# Minibinder design against a Moraxella putative restriction endonuclease domain-containing protein

Target sequence: MNCDVDNKMTTQEFLAMLQNSDKDKRTELINGQMVQIAPMKPRQAKLIVNCANLITTHLYNQKSSCFCFTKMICKIDEHNCPQPDILVVCNDSVHGELLAHPTVVGEIFSSNRSNDMKKLARYKKCPSIFEILMIEQNKMQITLHKKTKWGNGRMRLIMQASVFI

Starting binder sequence: LSKYFEIEVAVRILLSMAGIDSEELYDKLVAEYIELVKNGYRIISLSLDEKGIKISAEKEEEN

Predicted starting complex, target first:
């Protein structure tokens, strides 16, 4: 049956469950479903640290009021509290107990498309998110994902450009 | 955030992943990225393979 609407956990319920949990495992809330985050491998952990260092240095050099975080739960709506690998937050939630409405999110992608695509879809709907970085170390590739202003993934005339160095 | 924050950061991350420490290459890549944006392109990806560093972009005909 198609009744999974009745099984959606709210952000409020999710956060309450986290306060009552003393498990060592990290979880996130995607489309009202709790998702357990796999243990981080050393290669991924090193990349996260390097990315955070580069971003924080950039923000500092520009005298920005934005902050970079790693592996922090962040509220994006009433059914979604992801824990992205990289966050940039530019609002007063950085002074509170719950980060919210991020400006940039970054994800290090290994090959598990299903969960990554679910998270990407939610990020694209979040009005505060200016840019989504998908980082694919295995391919040495960074993809920039932003929903178009028109919301049309349909027919359009596209010129494609590639620059090789 | 600066106007080209995402471009500057993406280039820094790619060069770091590749183990490349070159301000000259950083400047060139950022300049190419900005030129594409000024010509109406939306940047899709930045990657490195055996041919070199590739900036992929697309241009929409509707504003």
């Amino acid at each position: 049956m198609n009744c999974d609407v009745d099984n959606k956990m709210t952000t409020q319920e999710f956060l309450a469950m986290l306060q009552n949990s003393d498990k060592d495992k990290r979880t996130e809330l995607i489309n009202g479903q709790m998702v357990q985050i796999a243990p981080m491998k050393p290669r991924q952990a090193k990349l996260i640290v390097n990315c955070a260092n580069l971003i924080t240095t950039h923000l500092y050099n520009q005298k920005s009021s934005c902050f970079c975080f790693t592996k922090m739960i962040c509220k994006i709506d009433e059914h979604n509290c992801p824990q992205p690998d990289i966050l940039v937050v530019c609002n007063d939630s950085v002074h509170g107990e719950l980060l919210a409405h991020p400006t940039v999110v970054g994800e290090i992608f290994s090959s598990n498309r299903s969960n990554d695509m679910k998270k990407l879809a939610r990020y694209k709907k979040c009005p505060s998110i200016f840019e989504i970085l998908m980082i694919e170390q295995n391919k040495m590739q960074i993809t920039l994902h932003k929903k178009t202003k028109w919301g049309n993934g349909r027919m359009r005339l596209i010129m494609q450009a590639s620059v090789f160095i | 955030l600066s106007k080209y924050f995402e471009i500057e950061v993406a280039v820094r991350i790619l060069l770091s992943m590749a183990g490349i420490d070159s301000e000259e290459l950083y400047d060139k890549l950022v300049a190419e990225y900005i030129e594409l944006v000024k010509n109406g392109y939306r940047i899709i990806s930045l990657s490195l393979d055996e041919k070199g560093i590739k900036i992929s972009a697309e241009k929409e005909e509707e504003n």

All structures and binding outcomes here are computed predictions, not measurements.

## 1. E8Y, L48M, E58I

In silico, this variant's affinity improves over the starting design. In binder helix 1, Tyr8 keeps the glutamate's packing against target His58 but drops its hydrogen bond. In strand 1, Met48 preserves the backbone pairing with target Met140. In strand 2, Ile58 trades a salt bridge with target Arg156 for packing on target Leu157 and Gln160.

New backbone hydrogen bonds form nearby, to target Arg156 and Ile158, and may outweigh the lost charge pairing. All three edits enter the template, the best design so far, on which each variant is built.

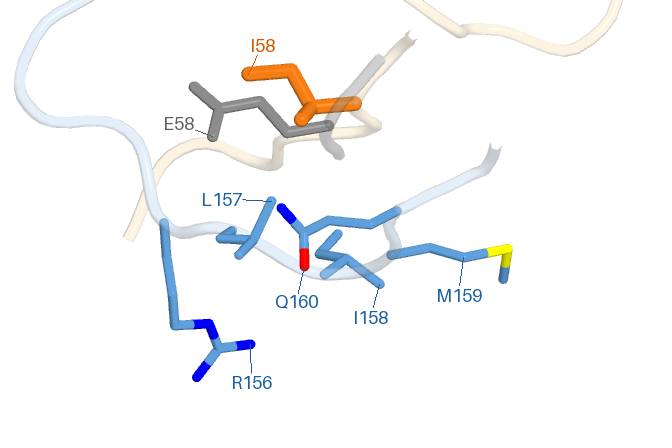
E58I beside target Arg156 through Gln160, with the old side chain gray, the new one orange and target residues blue. Here and below, any dashes link polar atoms that lie close in one sampled model; a bond that most other predictions lack is treated as absent in the text.

## 2. R12T

Predicted binding strength for R12T is far lower than for the template. Both side chains touch target Leu54 from helix 1, but binder Tyr8 and Val9 now lose their packing on the target helix around His58. Threonine is short, β-branched and a poor helix former, so it may unsettle this stretch. Arg12 stays.

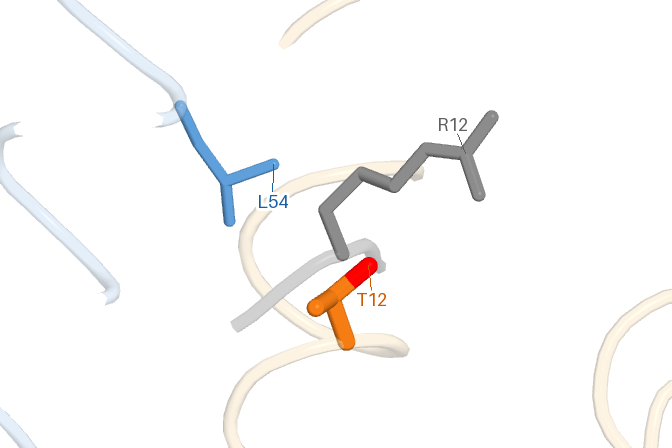
R12T beside target Leu54.

## 3. L14E, R42W, I55E

With these edits, predicted affinity falls far below the template's, and no reliable binding pose emerges. In the template, Leu14 in helix 1 grazes target Met140 through Ile142, Arg42 in strand 1 grazes target Lys146, and Ile55 in strand 2 pairs with the backbone of target Val163. Placing carboxylates near hydrophobic residues is plausibly costly, though the tryptophan could also contribute. None is kept.

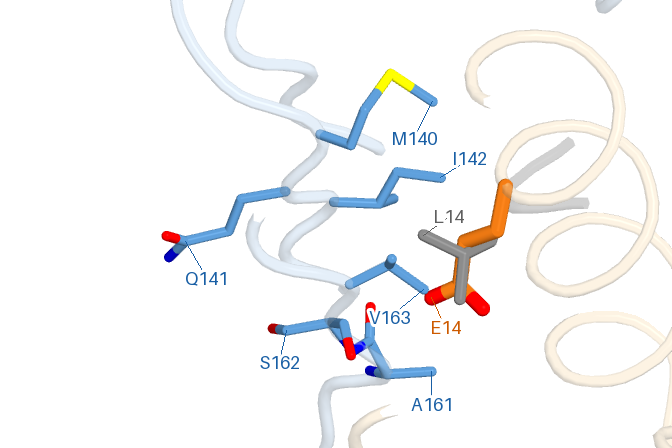
L14E near target Met140, Gln141, Ile142 and Val163.

## 4. E32L, M48W, D49V

This variant's computed affinity declines relative to the template. Leu32 in helix 2 touches target Val163 and Ile165, as the glutamate does. Trp48 keeps the backbone bond to target Met140 and also packs against it, while loop residue Val49 newly reaches target Phe164. These added contacts do not explain the decline, and the edits are dropped.

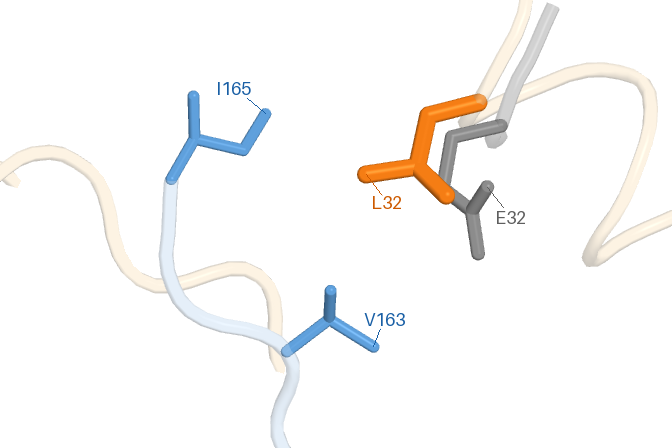
E32L beside target Val163 and Ile165.

## 5. F5H, R42H, G52N

Modelled binding is weaker for this variant than for the template. Phe5 in helix 1 packs on target Ile55, His58 and Val104, whereas the smaller, more polar histidine reaches only His58. Binder His42 meets target Lys149, and loop residue Asn52 meets target Ser162 and Phe164. The pose shifts, with helix 2 giving up contacts to target Ile165. Any of the edits could be responsible, and the template stands.

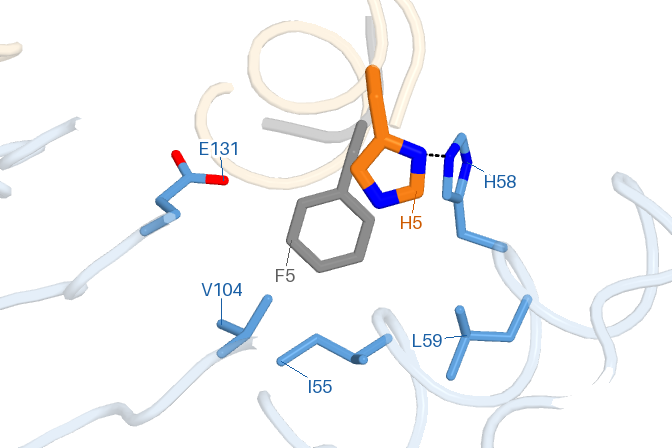
F5H near target Ile55, His58, Leu59 and Val104.

## 6. R12Q, I58Y

Here predicted affinity decreases sharply relative to the template. Binder Gln12 still touches target Leu54, but binder Tyr8 and Val9 lose target His58, much as with R12T. Glutamine suits helices, so the shared problem may be losing arginine's length or charge. Binder Tyr58 only brushes target Leu157, where isoleucine packs. Neither edit is retained.

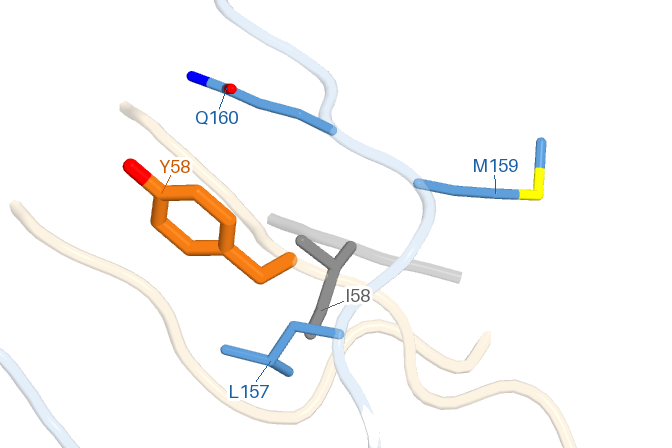
I58Y near target Leu157, Met159 and Gln160.

## 7. L1N, A10W, I43L

In silico, this variant's affinity drops far below the template's, with no dependable pose. In the template, N-terminal Leu1 lies near target Cys66, and Ile43 in strand 1 packs on target Leu144. Ala10 in helix 1 sits close to target Ile142 and Leu144, where tryptophan may lack room, although that edit is not tested alone. All three are discarded.

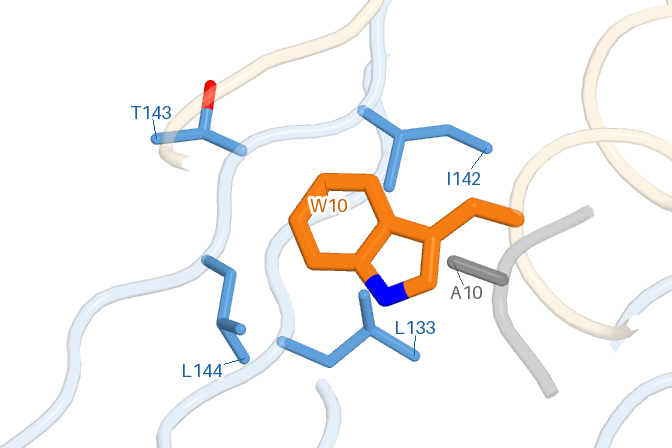
A10W near target Leu133, Ile142 and Leu144.

## 8. E6G, L46V

Predicted binding strength for this variant is higher than for the template. Glu6 in helix 1 forms a salt bridge with target Lys146 but also lies near the like charge of target Glu131. Glycine removes both interactions, and its backbone hydrogen-bonds to Glu131. Val46, a β-branched residue suited to strand 1, keeps the backbone bond to target Ile142 and adds packing on it. Charge relief and a closer fit may both help, and both edits join the template.

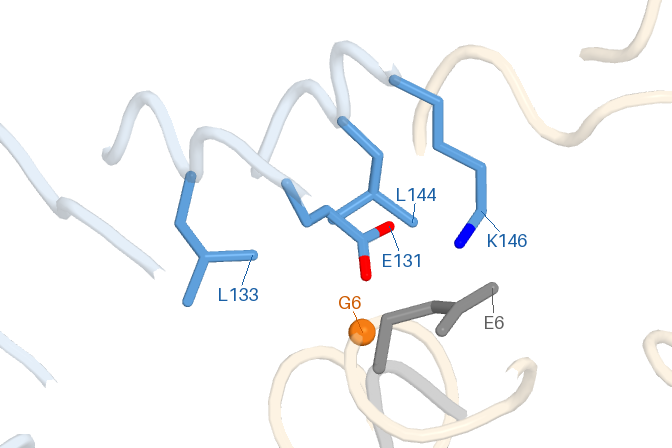
E6G near target Glu131, Leu133, Leu144 and Lys146.

## 9. F5M, R42L, I43L

With these edits, computed affinity decreases relative to the template. Binder Met5 keeps target His58 and exchanges target Val104 for Ile55 and Leu59. In strand 1, Leu42 gains a backbone bond to target Lys146, while Leu43 moves from target Leu144 to Thr143 and His145. Binder Val9 and Ala10 lose target His58 and Ile142, respectively, suggesting that helix 1 sits less well. The edits are dropped.

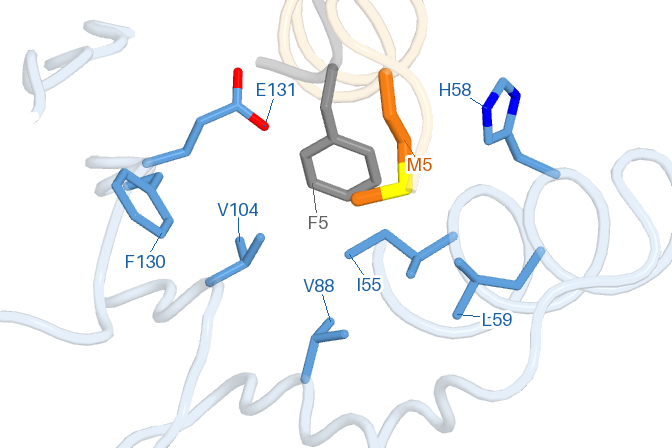
F5M near target Ile55, His58, Leu59 and Val104.

## 10. N63D

The N63D variant's predicted affinity is on par with the template's. The binder's C-terminal asparagine has no steady target contact, while aspartate forms a salt bridge with target Arg156. An ion pair at a probably mobile, exposed chain end may be worth little. Asn63 stays.

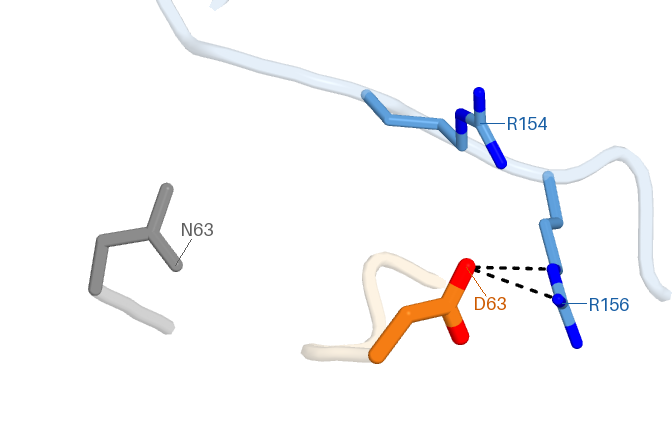
N63D near target Arg154 and Arg156, with the old binder laid onto the new pose.

## 11. R42F

Modelled binding strength for R42F is lower than for the template. Binder Arg42 packs on target Met155, whereas phenylalanine packs on target Thr148 and forms a backbone bond to target Lys146. As in variant 9, binder Ala10 loses target Ile142, so gains at this end of the strand may disturb packing elsewhere. Arg42 stays.

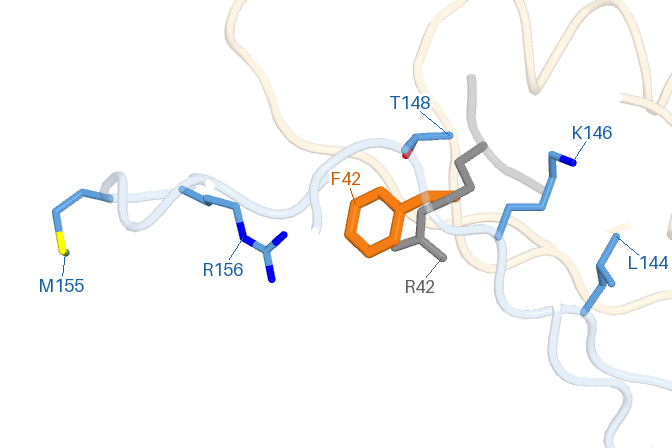
R42F near target Lys146, Thr148 and Met155.

## 12. Y8E, S16A, I58E

For this variant, predicted affinity falls steeply relative to the template. Binder Glu8 hydrogen-bonds to target His58 and Gln62, but Ala16 in helix 1 cannot make serine's hydrogen bond to target Asn50. Binder Glu58 packs on target Ile158 instead of Leu157, without recovering its original salt bridge. Two edits are reversions, which fits a preference for Tyr8 or Ile58, though S16A confounds the comparison. None is kept.

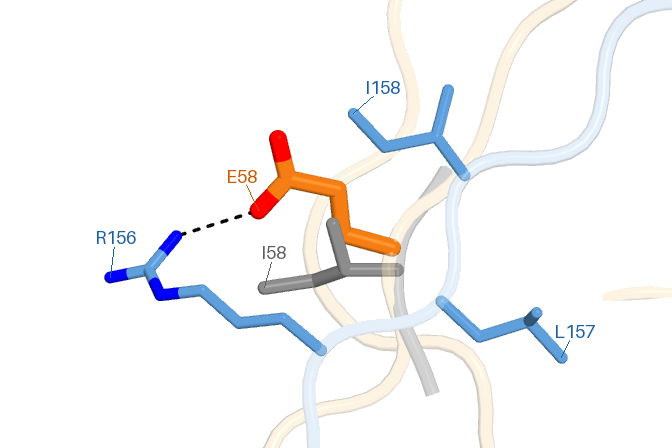
I58E near target Arg156, Leu157 and Ile158, with the old binder laid onto the new pose.

## 13. K54D, I58L

In silico, this variant's affinity declines relative to the template. In strand 2, Asp54 replaces lysine's packing on target Phe164 with a hydrogen bond to target Ser162, and Leu58 shifts from target Leu157 to Met155 and Arg156. Binder Gly6 also loses its bond to target Glu131. Both new residues favor strands less than those they replace, which may matter. The template is unchanged.

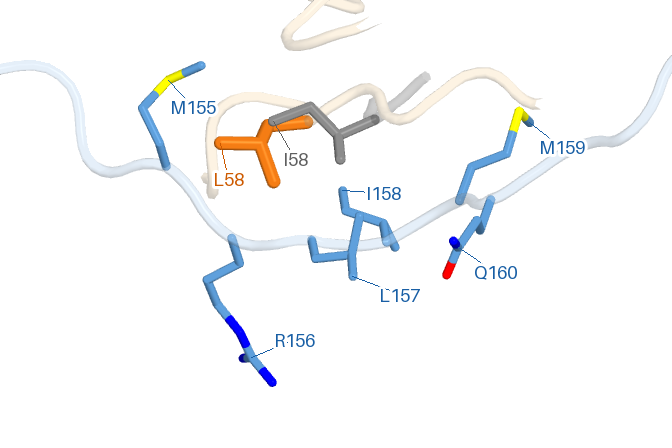
I58L near target Met155, Arg156 and Leu157.

## 14. F5E, S16W, K54R

Predicted binding strength for this variant is about level with the template. Binder Glu5 gives up packing on target His58 and Val104, though binder Tyr4 now reaches His58. Binder Trp16 trades a hydrogen bond for packing on target Lys46, Leu47 and Asn50, and binder Arg54 touches target Ser162 as well as Phe164. Gains may offset losses, so Phe5 appears replaceable in this combination. The edits are not carried forward.

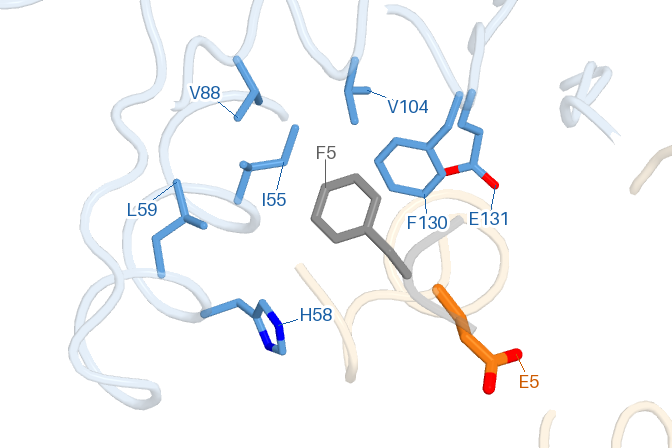
F5E near target His58, Val104 and Glu131.

## 15. L14H, E61P, N63H

With these edits, computed affinity is far below the template's, and the pose cannot be placed with confidence. In the template, Leu14 packs on target Met140 and Ile142, tail residue Glu61 touches target Ile158, and Asn63 has no steady partner. As in variant 3, a polar residue at position 14 may spoil hydrophobic packing, but proline could also distort the tail. All three are dropped.

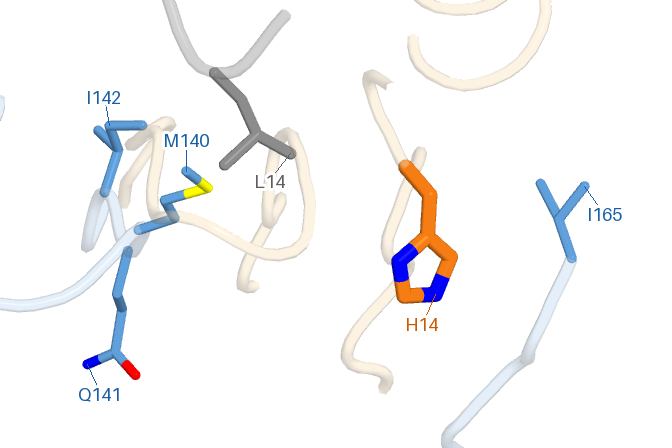
L14H near target Met140 and Ile142, with the variant laid onto the earlier design's pose.

## 16. I55H

The I55H variant's predicted affinity improves over the template. In binder strand 2, histidine keeps isoleucine's packing on target Val163 but loses the backbone hydrogen bond to it. The contacts do not explain the gain. The edit is kept.

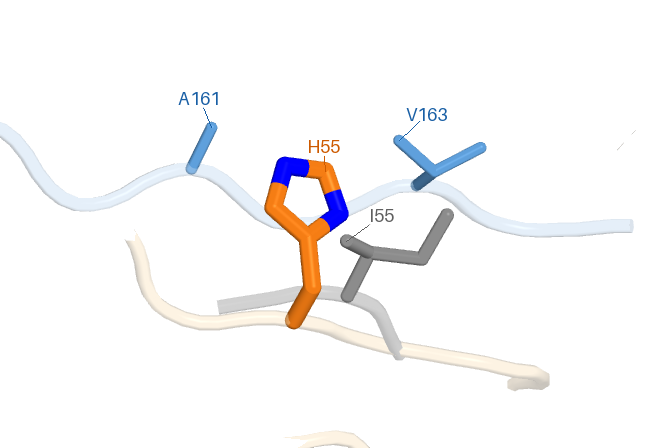
I55H beside target Ala161 and Val163.

## Final design

Variant 16 is the best overall, carrying E6G, E8Y, L46V, L48M, I55H and E58I. Its interface is modelled with confidence, and its predicted binding is far stronger than the starting design's.

Final sequence: LSKYFGIYVAVRILLSMAGIDSEELYDKLVAEYIELVKNGYRIISVSMDEKGIKHSAIKEEEN

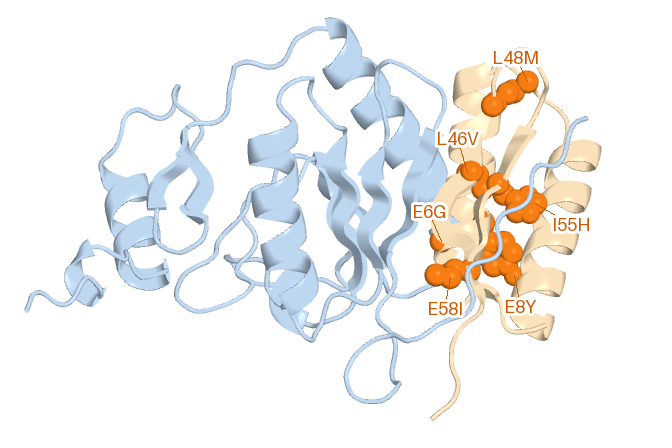
The final complex, with the target pale blue, the binder pale orange and side chains that differ from the start as orange spheres.

## What this target wants

The predictions favor a binder strand whose positions 44, 46 and 48 pair with the backbone of target Leu144, Ile142 and Met140, with Ile43 and Val46 adding packing. Alongside it, binder helix 1 presents Phe5, Tyr8 and Val9 around target His58, and Ala10, Ile13, Leu14 and Met17 to the hydrophobic surface around target Ile142 and Met140.

Single edits support Arg12, Arg42 and His55 on the binder. Combined edits suggest, less certainly, glycine at position 6 opposite target Glu131, a small residue at 10, a hydrophobic one at 14 and isoleucine at 58. The predictions argue against bulk at 10, polarity at 14 and replacing either arginine, and they show no clear benefit from a salt bridge at the binder's tail.